# Designing an antibody against an acidic face of an acyl carrier protein

An aspartate stands out on this face of the acyl carrier protein from *Streptomyces lavendulae*. It lies in a helix, among another aspartate and several glutamates, and every heavy-chain binding loop of the starting antibody Fv reaches it.

Target sequence: MTTEDFGEDIESIRRWVADKLIEIISELLRRDVRDVNPKTGLECELELDSIHRVELSTRISRICGISAEVEEMDDAETFGQLTEIIAQAVSTASKKRDGIRNA

Starting antibody: VH: EVQLQQSGPELVKPGASVKMSCKASGYLFSFFYMHWVKQKPGQGLEWIGYIKPISGSIKYNEKFKGKATLTSDKSSSTAYMELSSLTSEDSAVYYCARGKLMNYWGQGTLVTVSA VL: DIVMTQSPATLSVTPGDRVSLSCRASQSVSHEFHWYRQKSHESPRLLIKYASVLMSGIPSRFSGSGSGSDFTLSINSVEPEDVGVYYCQNSLNNTYTFGSGTKLEIK

The structures and binding effects described here are inferred by computation, and none has been observed in an experiment. Antibody residues are marked HC (heavy chain) or LC (light chain) and numbered sequentially along each chain, while unmarked residues belong to the target. Each mutant is built from and compared with the baseline, the best design up to that point.

In the starting model, that central aspartate, Asp75, meets HC Phe32, HC Tyr33, HC Lys52 and HC Lys100. Around it, salt bridges join HC Lys52 to Glu77, HC Arg98 to Glu72, HC Lys100 to Glu43 and LC Lys49 to Asp74.

## HC Tyr33Phe

What happens when HC Tyr33Phe removes a hydroxyl from CDR-H1?

The edit is predicted to diminish binding. The tyrosine hydrogen-bonds to Glu77 through its side chain and to Asp75 through its backbone. Phenylalanine cannot make the side-chain bond, a likely cause of the decline, although the mutant cannot be placed reliably on the target. The starting design remains the baseline.

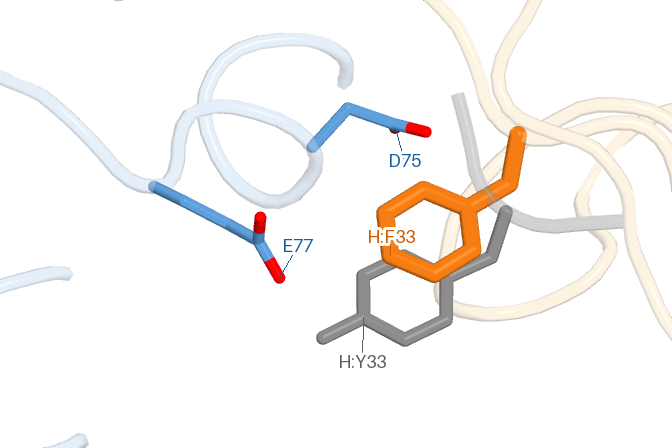
HC Tyr33Phe beside target Asp75 and Glu77, with the old side chain in gray, the new one in orange and target residues in blue. These views use one predicted model apiece and draw its polar contacts as dashes; the discussion ignores those that don't recur across predictions.

## LC His31Trp

How does LC His31Trp, a larger ring in CDR-L1, fare?

This mutant is a poorer predicted binder and is set aside. The histidine rests against Ile51 on a target helix. Tryptophan could in principle cover more of that nonpolar side chain, but it may be too bulky here. No dependable model of the complex emerges to settle the matter.

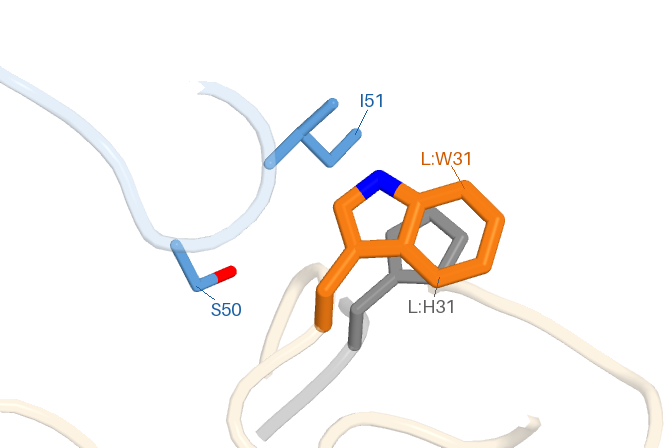
LC His31Trp near target Ser50 and Ile51.

## HC Phe32Asp

What does HC Phe32Asp do by replacing a CDR-H1 ring with an acid?

It is expected to reduce affinity, so the phenylalanine stays. The ring lies against Glu72 and Asp75. The mutant's binding geometry is uncertain, but aspartate would presumably give up that packing and bring a negative charge close to the target's carboxylates.

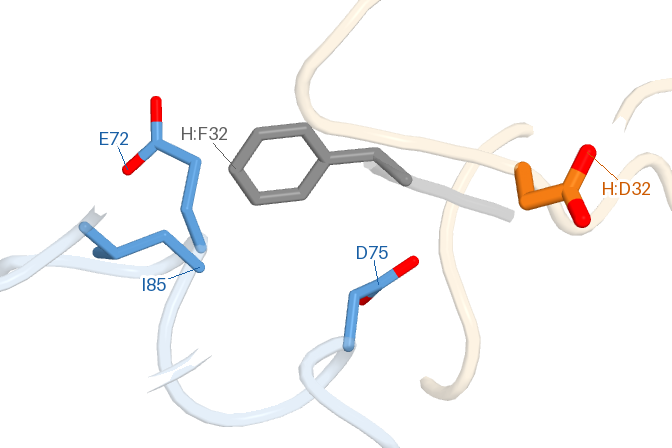
HC Phe32Asp with target Glu72, Asp75 and Ile85.

## HC Tyr27Glu

And what of HC Tyr27Glu, which trades a ring for an acid earlier in the same loop?

This edit is predicted to boost binding, and the mutant becomes the baseline. The tyrosine has no lasting contact with the target, whereas the glutamate lies against the uncharged Gln88. Elsewhere, HC Leu28 now meets Ile85, HC Tyr104 meets Glu72, and LC Tyr50 hydrogen-bonds to Asp74.

An acid is probably acceptable here because its neighbor is a neutral amide. The gains at a distance suggest that part of the benefit comes from the whole antibody settling differently.

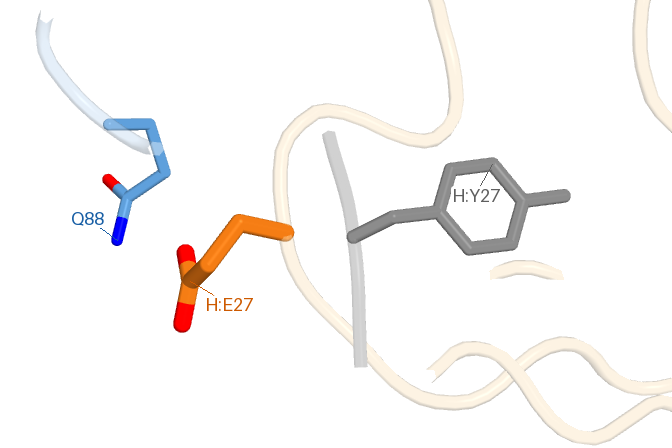
HC Tyr27Glu beside target Gln88, with the previous antibody superimposed on the new pose.

## HC Phe32Leu

How does HC Phe32Leu, which keeps this CDR-H1 position nonpolar, compare?

Leucine makes a poorer predicted binder and is not kept. In the current baseline, the phenylalanine touches Ile85 as well as Glu72 and Asp75. A smaller, branched side chain may not span that surface as a flat ring does, though the mutant's placement is too uncertain to show this.

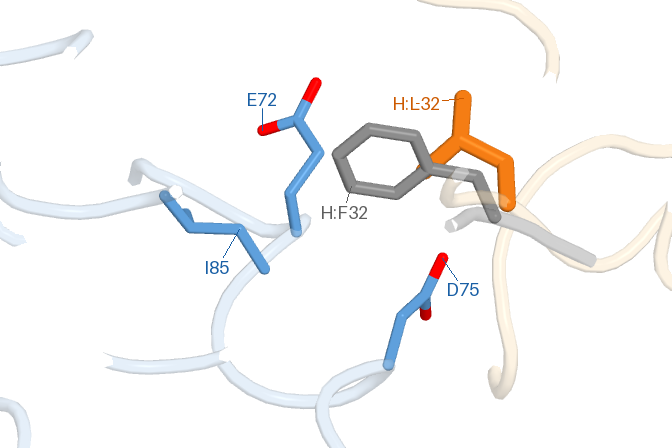
HC Phe32Leu among target Glu72, Asp75 and Ile85.

## HC Phe32Arg and HC Gly99His

What follows from pairing HC Phe32Arg in CDR-H1 with HC Gly99His in CDR-H3?

Predicted binding is about the same, and the baseline is retained. The arginine forms a salt bridge with Glu72 but gives up the ring's contacts with Asp75 and Ile85. Where the glycine only grazes Asp75, the histidine hydrogen-bonds to it and also lies against Glu71 and Glu72.

Further off, HC Lys100 gains a salt bridge to Glu43, and HC Asn103 a hydrogen bond to Glu71. CDR-H1 loosens, however: HC Leu28 leaves Ile85, HC Phe31 leaves Glu84, and HC Tyr33 loses its backbone bond to Asp75. Gains and losses appear to cancel, and neither edit can be judged alone.

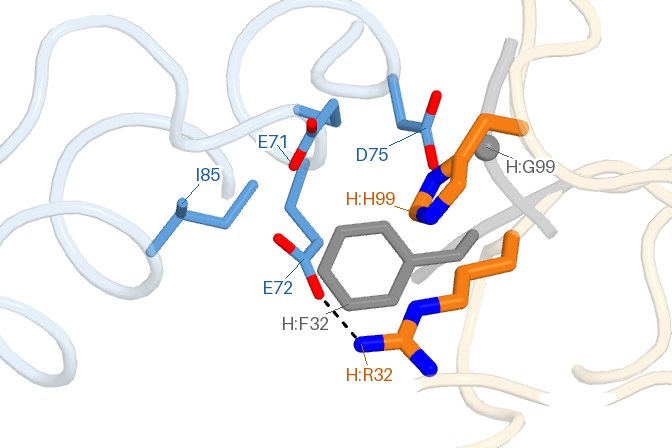
HC Phe32Arg and HC Gly99His with target Glu71, Glu72, Asp75 and Ile85.

## HC Tyr104Leu

What is the effect of HC Tyr104Leu at the end of CDR-H3?

The edit is expected to reduce affinity and is dropped. The tyrosine lies against Glu72, the salt-bridge partner of HC Arg98. With leucine, no trustworthy bound arrangement is found. Losing the broad ring, its polar hydroxyl or both may be responsible.

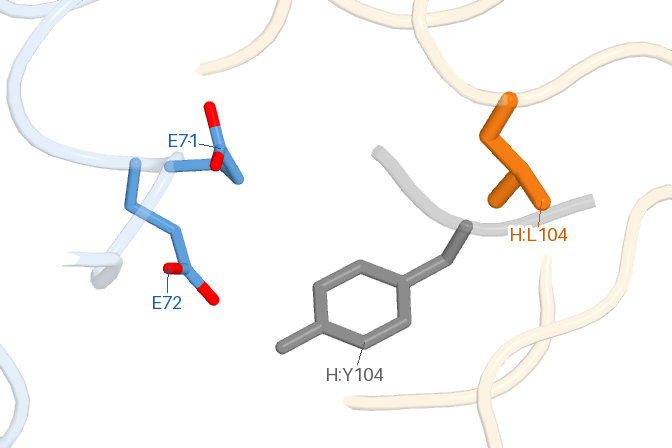
HC Tyr104Leu near target Glu71 and Glu72.

## HC Arg98His

How does the design respond to HC Arg98His at the base of CDR-H3?

It becomes a poorer predicted binder, so the arginine is kept. The salt bridge to Glu72 disappears, and histidine, shorter and mostly uncharged at neutral pH, makes no consistent target contact.

HC Leu28 and HC Phe31 also part from Ile85 and Glu84, respectively, and HC Tyr33 loses its backbone bond to Asp75. New contacts from HC Lys100 to Glu43, HC Asn103 to Glu71 and LC His31 to Ile51 apparently do not compensate.

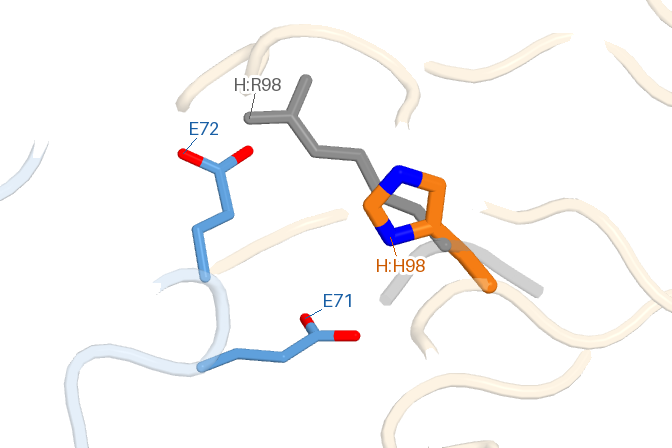
HC Arg98His beside target Glu71 and Glu72.

## LC Tyr50Arg

What does a positive charge in CDR-L2, introduced by LC Tyr50Arg, do against this acidic target?

It is predicted to diminish binding sharply, and the baseline stands. The tyrosine fits against Ser50, Val54 and Asp74 and hydrogen-bonds to that aspartate. Arginine might pair with the acid, but it is probably a poor substitute for a rigid ring against Val54. The mutant has no reliable pose in which to check this.

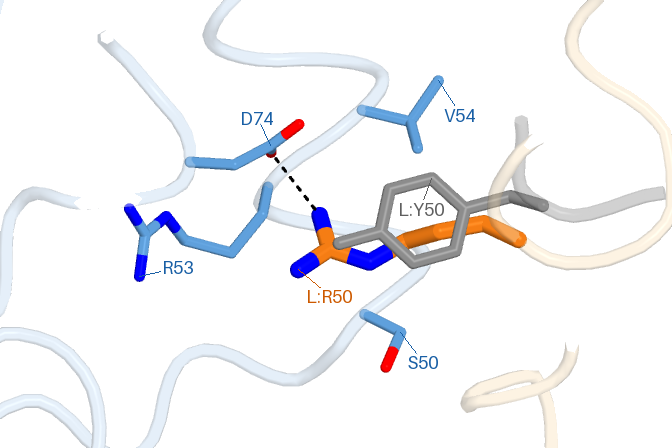
LC Tyr50Arg with target Ser50, Arg53, Val54 and Asp74.

## HC Gly99Tyr and HC Lys100Arg

How do the adjacent CDR-H3 edits HC Gly99Tyr and HC Lys100Arg fare together?

The pair gives a far poorer predicted binder, and neither edit is carried forward. In the baseline, the glycine just brushes Asp75, while the lysine lies along Asp74 and Asp75 and bonds to the latter through its backbone.

The mutant's contacts cannot be assigned with confidence. Tyrosine could crowd the loop, or arginine's wider tip could fit badly. Glycine itself seems not to be indispensable, since histidine is tolerated there alongside HC Phe32Arg.

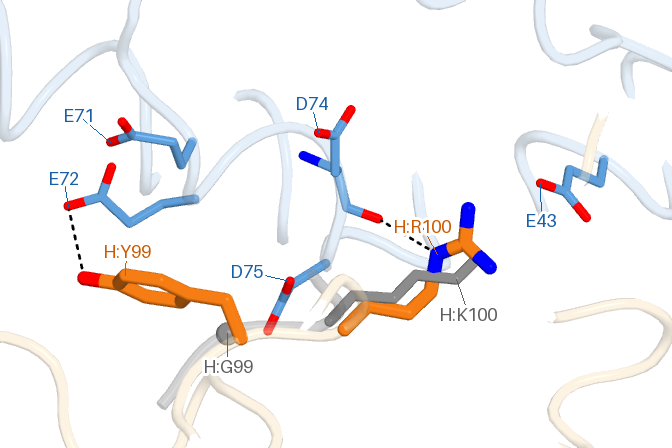
HC Gly99Tyr and HC Lys100Arg with target Glu43, Glu71, Glu72, Asp74 and Asp75.

## LC Tyr50Asn

What happens when LC Tyr50Asn puts a small, neutral amide in CDR-L2?

The edit is expected to reduce affinity greatly and is discarded. Asparagine can form hydrogen bonds, but it is probably too short to reach Asp74 while covering Ser50 and Val54 as tyrosine does. Its actual placement is unresolved. Together with the arginine result, this suggests that the site favors a ring with a polar tip.

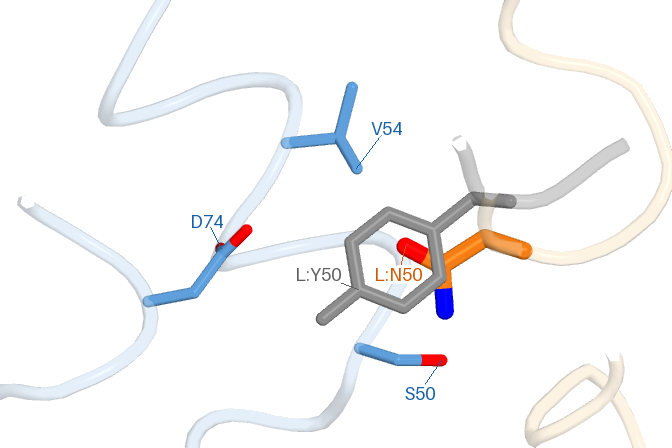
LC Tyr50Asn near target Ser50, Val54 and Asp74.

## HC Leu101Asn and LC Ser56Leu

What comes of combining HC Leu101Asn in CDR-H3 with LC Ser56Leu in CDR-L2?

The combination is predicted to boost binding greatly, and both edits enter the baseline. HC Leu101 hardly reaches Asp74, whereas the asparagine hydrogen-bonds to it, an amide being a natural donor for a carboxylate. LC Ser56 has a backbone hydrogen bond to Glu71, and its leucine replacement rests against Glu69 instead.

In addition, HC Arg98 now packs against Glu72, and HC Tyr104 hydrogen-bonds to the backbone of Val70. A closer fit along this stretch of the target plausibly explains the gain, but each edit's share is unknown.

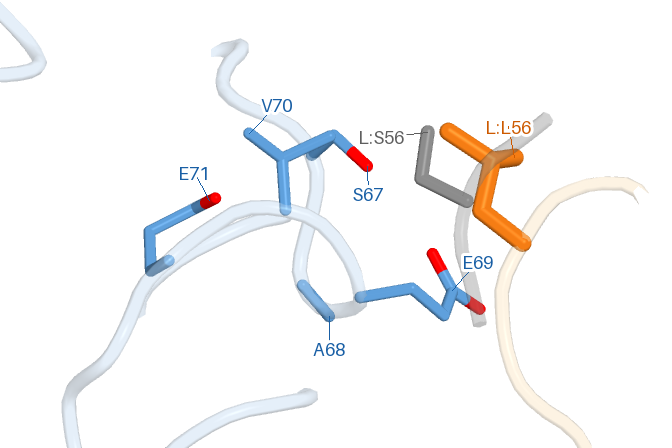
LC Ser56Leu beside target Ser67, Ala68, Glu69, Val70 and Glu71.

## HC Asn101Glu

What if HC Asn101Glu then turns that CDR-H3 amide into an acid?

The result is a far poorer predicted binder, so asparagine remains. Glutamate's charged side chain cannot donate the hydrogen bond to Asp74 and would probably repel it, though no convincing complex is obtained. Unlike HC Glu27, this acid would face another acid.

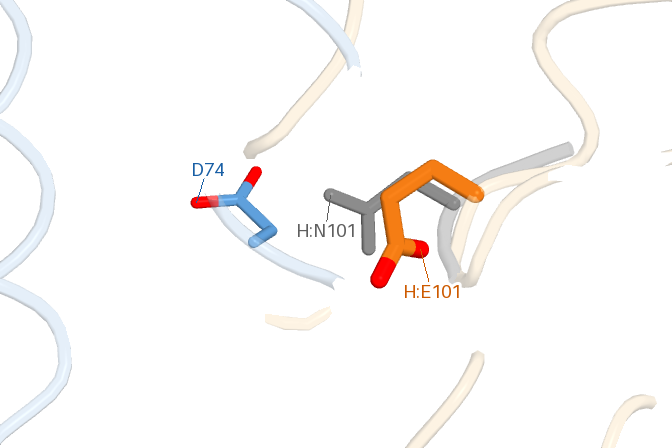
HC Asn101Glu next to target Asp74.

## HC Tyr33Phe in the current baseline

How does HC Tyr33Phe fare now that the surrounding interface has changed?

Once again it is expected to reduce affinity, and tyrosine is retained. This time the mutant's contacts can be read. Phenylalanine preserves the packing and backbone bond with Asp75 but loses the hydrogen bond to Glu77, which points to the hydroxyl as the useful feature. HC Tyr104 also loses its bond to Val70, and LC Leu56 leaves Glu69, so the effect may spread across the interface.

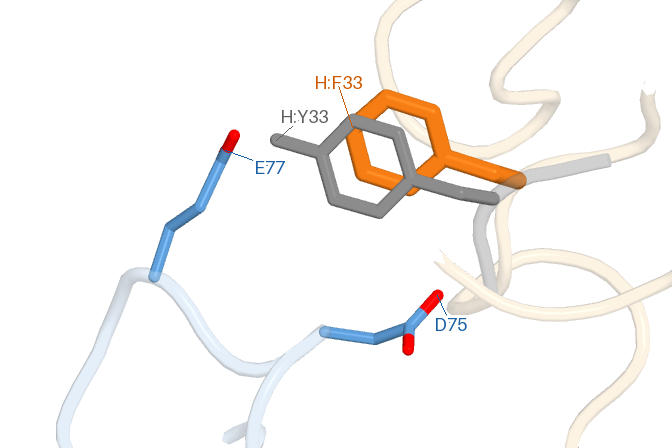
HC Tyr33Phe with target Asp75 and Glu77.

## HC Phe31Tyr

What does adding a hydroxyl to CDR-H1 through HC Phe31Tyr do?

It is expected to enhance affinity, and this mutant becomes the baseline. Phenylalanine lies against Gln81, Glu84 and Ile85, while tyrosine keeps only Gln81 and Glu84. A more polar ring may suit these polar neighbors, but no new hydrogen bond appears, and the contacts do not explain the gain.

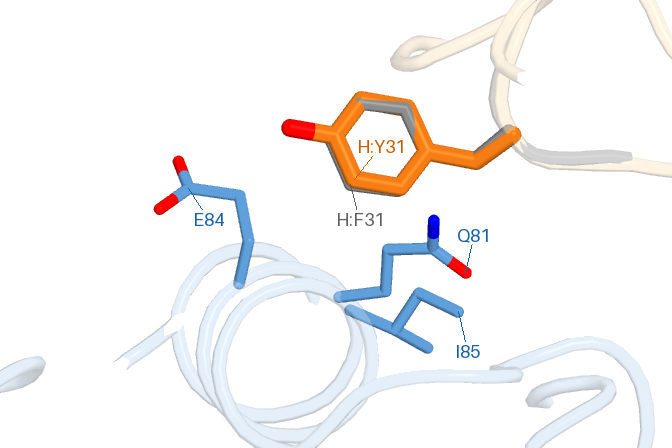
HC Phe31Tyr beside target Gln81, Glu84 and Ile85.

## HC Tyr31Phe and LC Asn93Gly

How does the reversal HC Tyr31Phe fare when joined by LC Asn93Gly in CDR-L3?

Together they are predicted to diminish binding, and neither is adopted. The phenylalanine regains Ile85, while LC position 93 has no persistent target contact with either side chain. Elsewhere, packing is lost between HC Lys100 and Asp75 and between LC Val53 and Val54. The decline agrees with the preference for tyrosine just seen, leaving the glycine's own effect unclear.

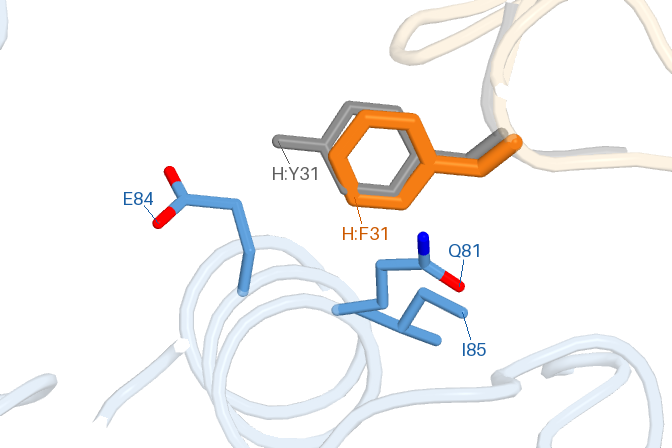
HC Tyr31Phe with target Gln81, Glu84 and Ile85.

## The resulting design

The best design overall carries HC Tyr27Glu, HC Phe31Tyr, HC Leu101Asn and LC Ser56Leu. It is a far better predicted binder than the starting antibody, and its interface is modelled with confidence.

Final antibody: VH: EVQLQQSGPELVKPGASVKMSCKASGELFSYFYMHWVKQKPGQGLEWIGYIKPISGSIKYNEKFKGKATLTSDKSSSTAYMELSSLTSEDSAVYYCARGKNMNYWGQGTLVTVSA VL: DIVMTQSPATLSVTPGDRVSLSCRASQSVSHEFHWYRQKSHESPRLLIKYASVLMLGIPSRFSGSGSGSDFTLSINSVEPEDVGVYYCQNSLNNTYTFGSGTKLEIK

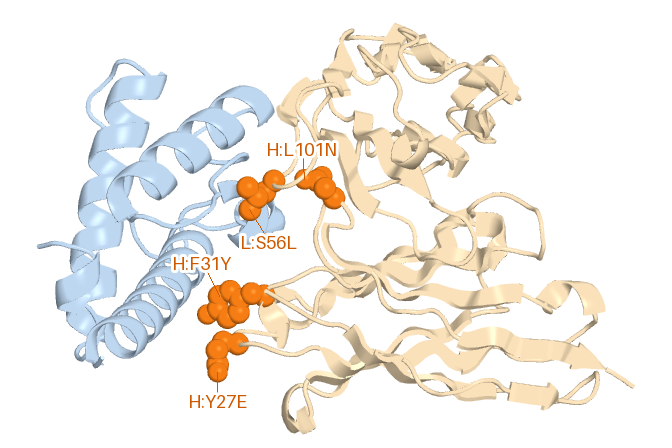
The whole final complex, with the target in pale blue, the antibody in pale orange and side chains that differ from the start as orange spheres.

## What this target wants from a binder

At the acidic center, the predictions favor well-placed positive charges and hydrogen-bond donors. HC Arg98 pairs with Glu72, the hydroxyl of HC Tyr33 with Glu77, and the amide of HC Asn101 with Asp74. HC Lys52, HC Lys100 and LC Lys49 add salt bridges in the model, although no mutant tests them individually.

The predictions also favor aromatic rings at HC Phe32, HC Tyr104 and LC Tyr50. Toward the edges, they prefer glutamate at HC position 27 beside Gln88 and tyrosine at HC position 31 beside Gln81 and Glu84. LC Leu56 against Glu69 is favored in combination with HC Asn101.

They argue against acids facing Glu72, Asp74 or Asp75, against exchanging the central rings for smaller side chains, and against tryptophan at LC position 31. Positive charge alone is not enough either: arginine only breaks even at HC position 32, in a paired edit, and is strongly disfavored at LC position 50. The best predicted binder complements the target's acids while keeping its aromatic packing intact.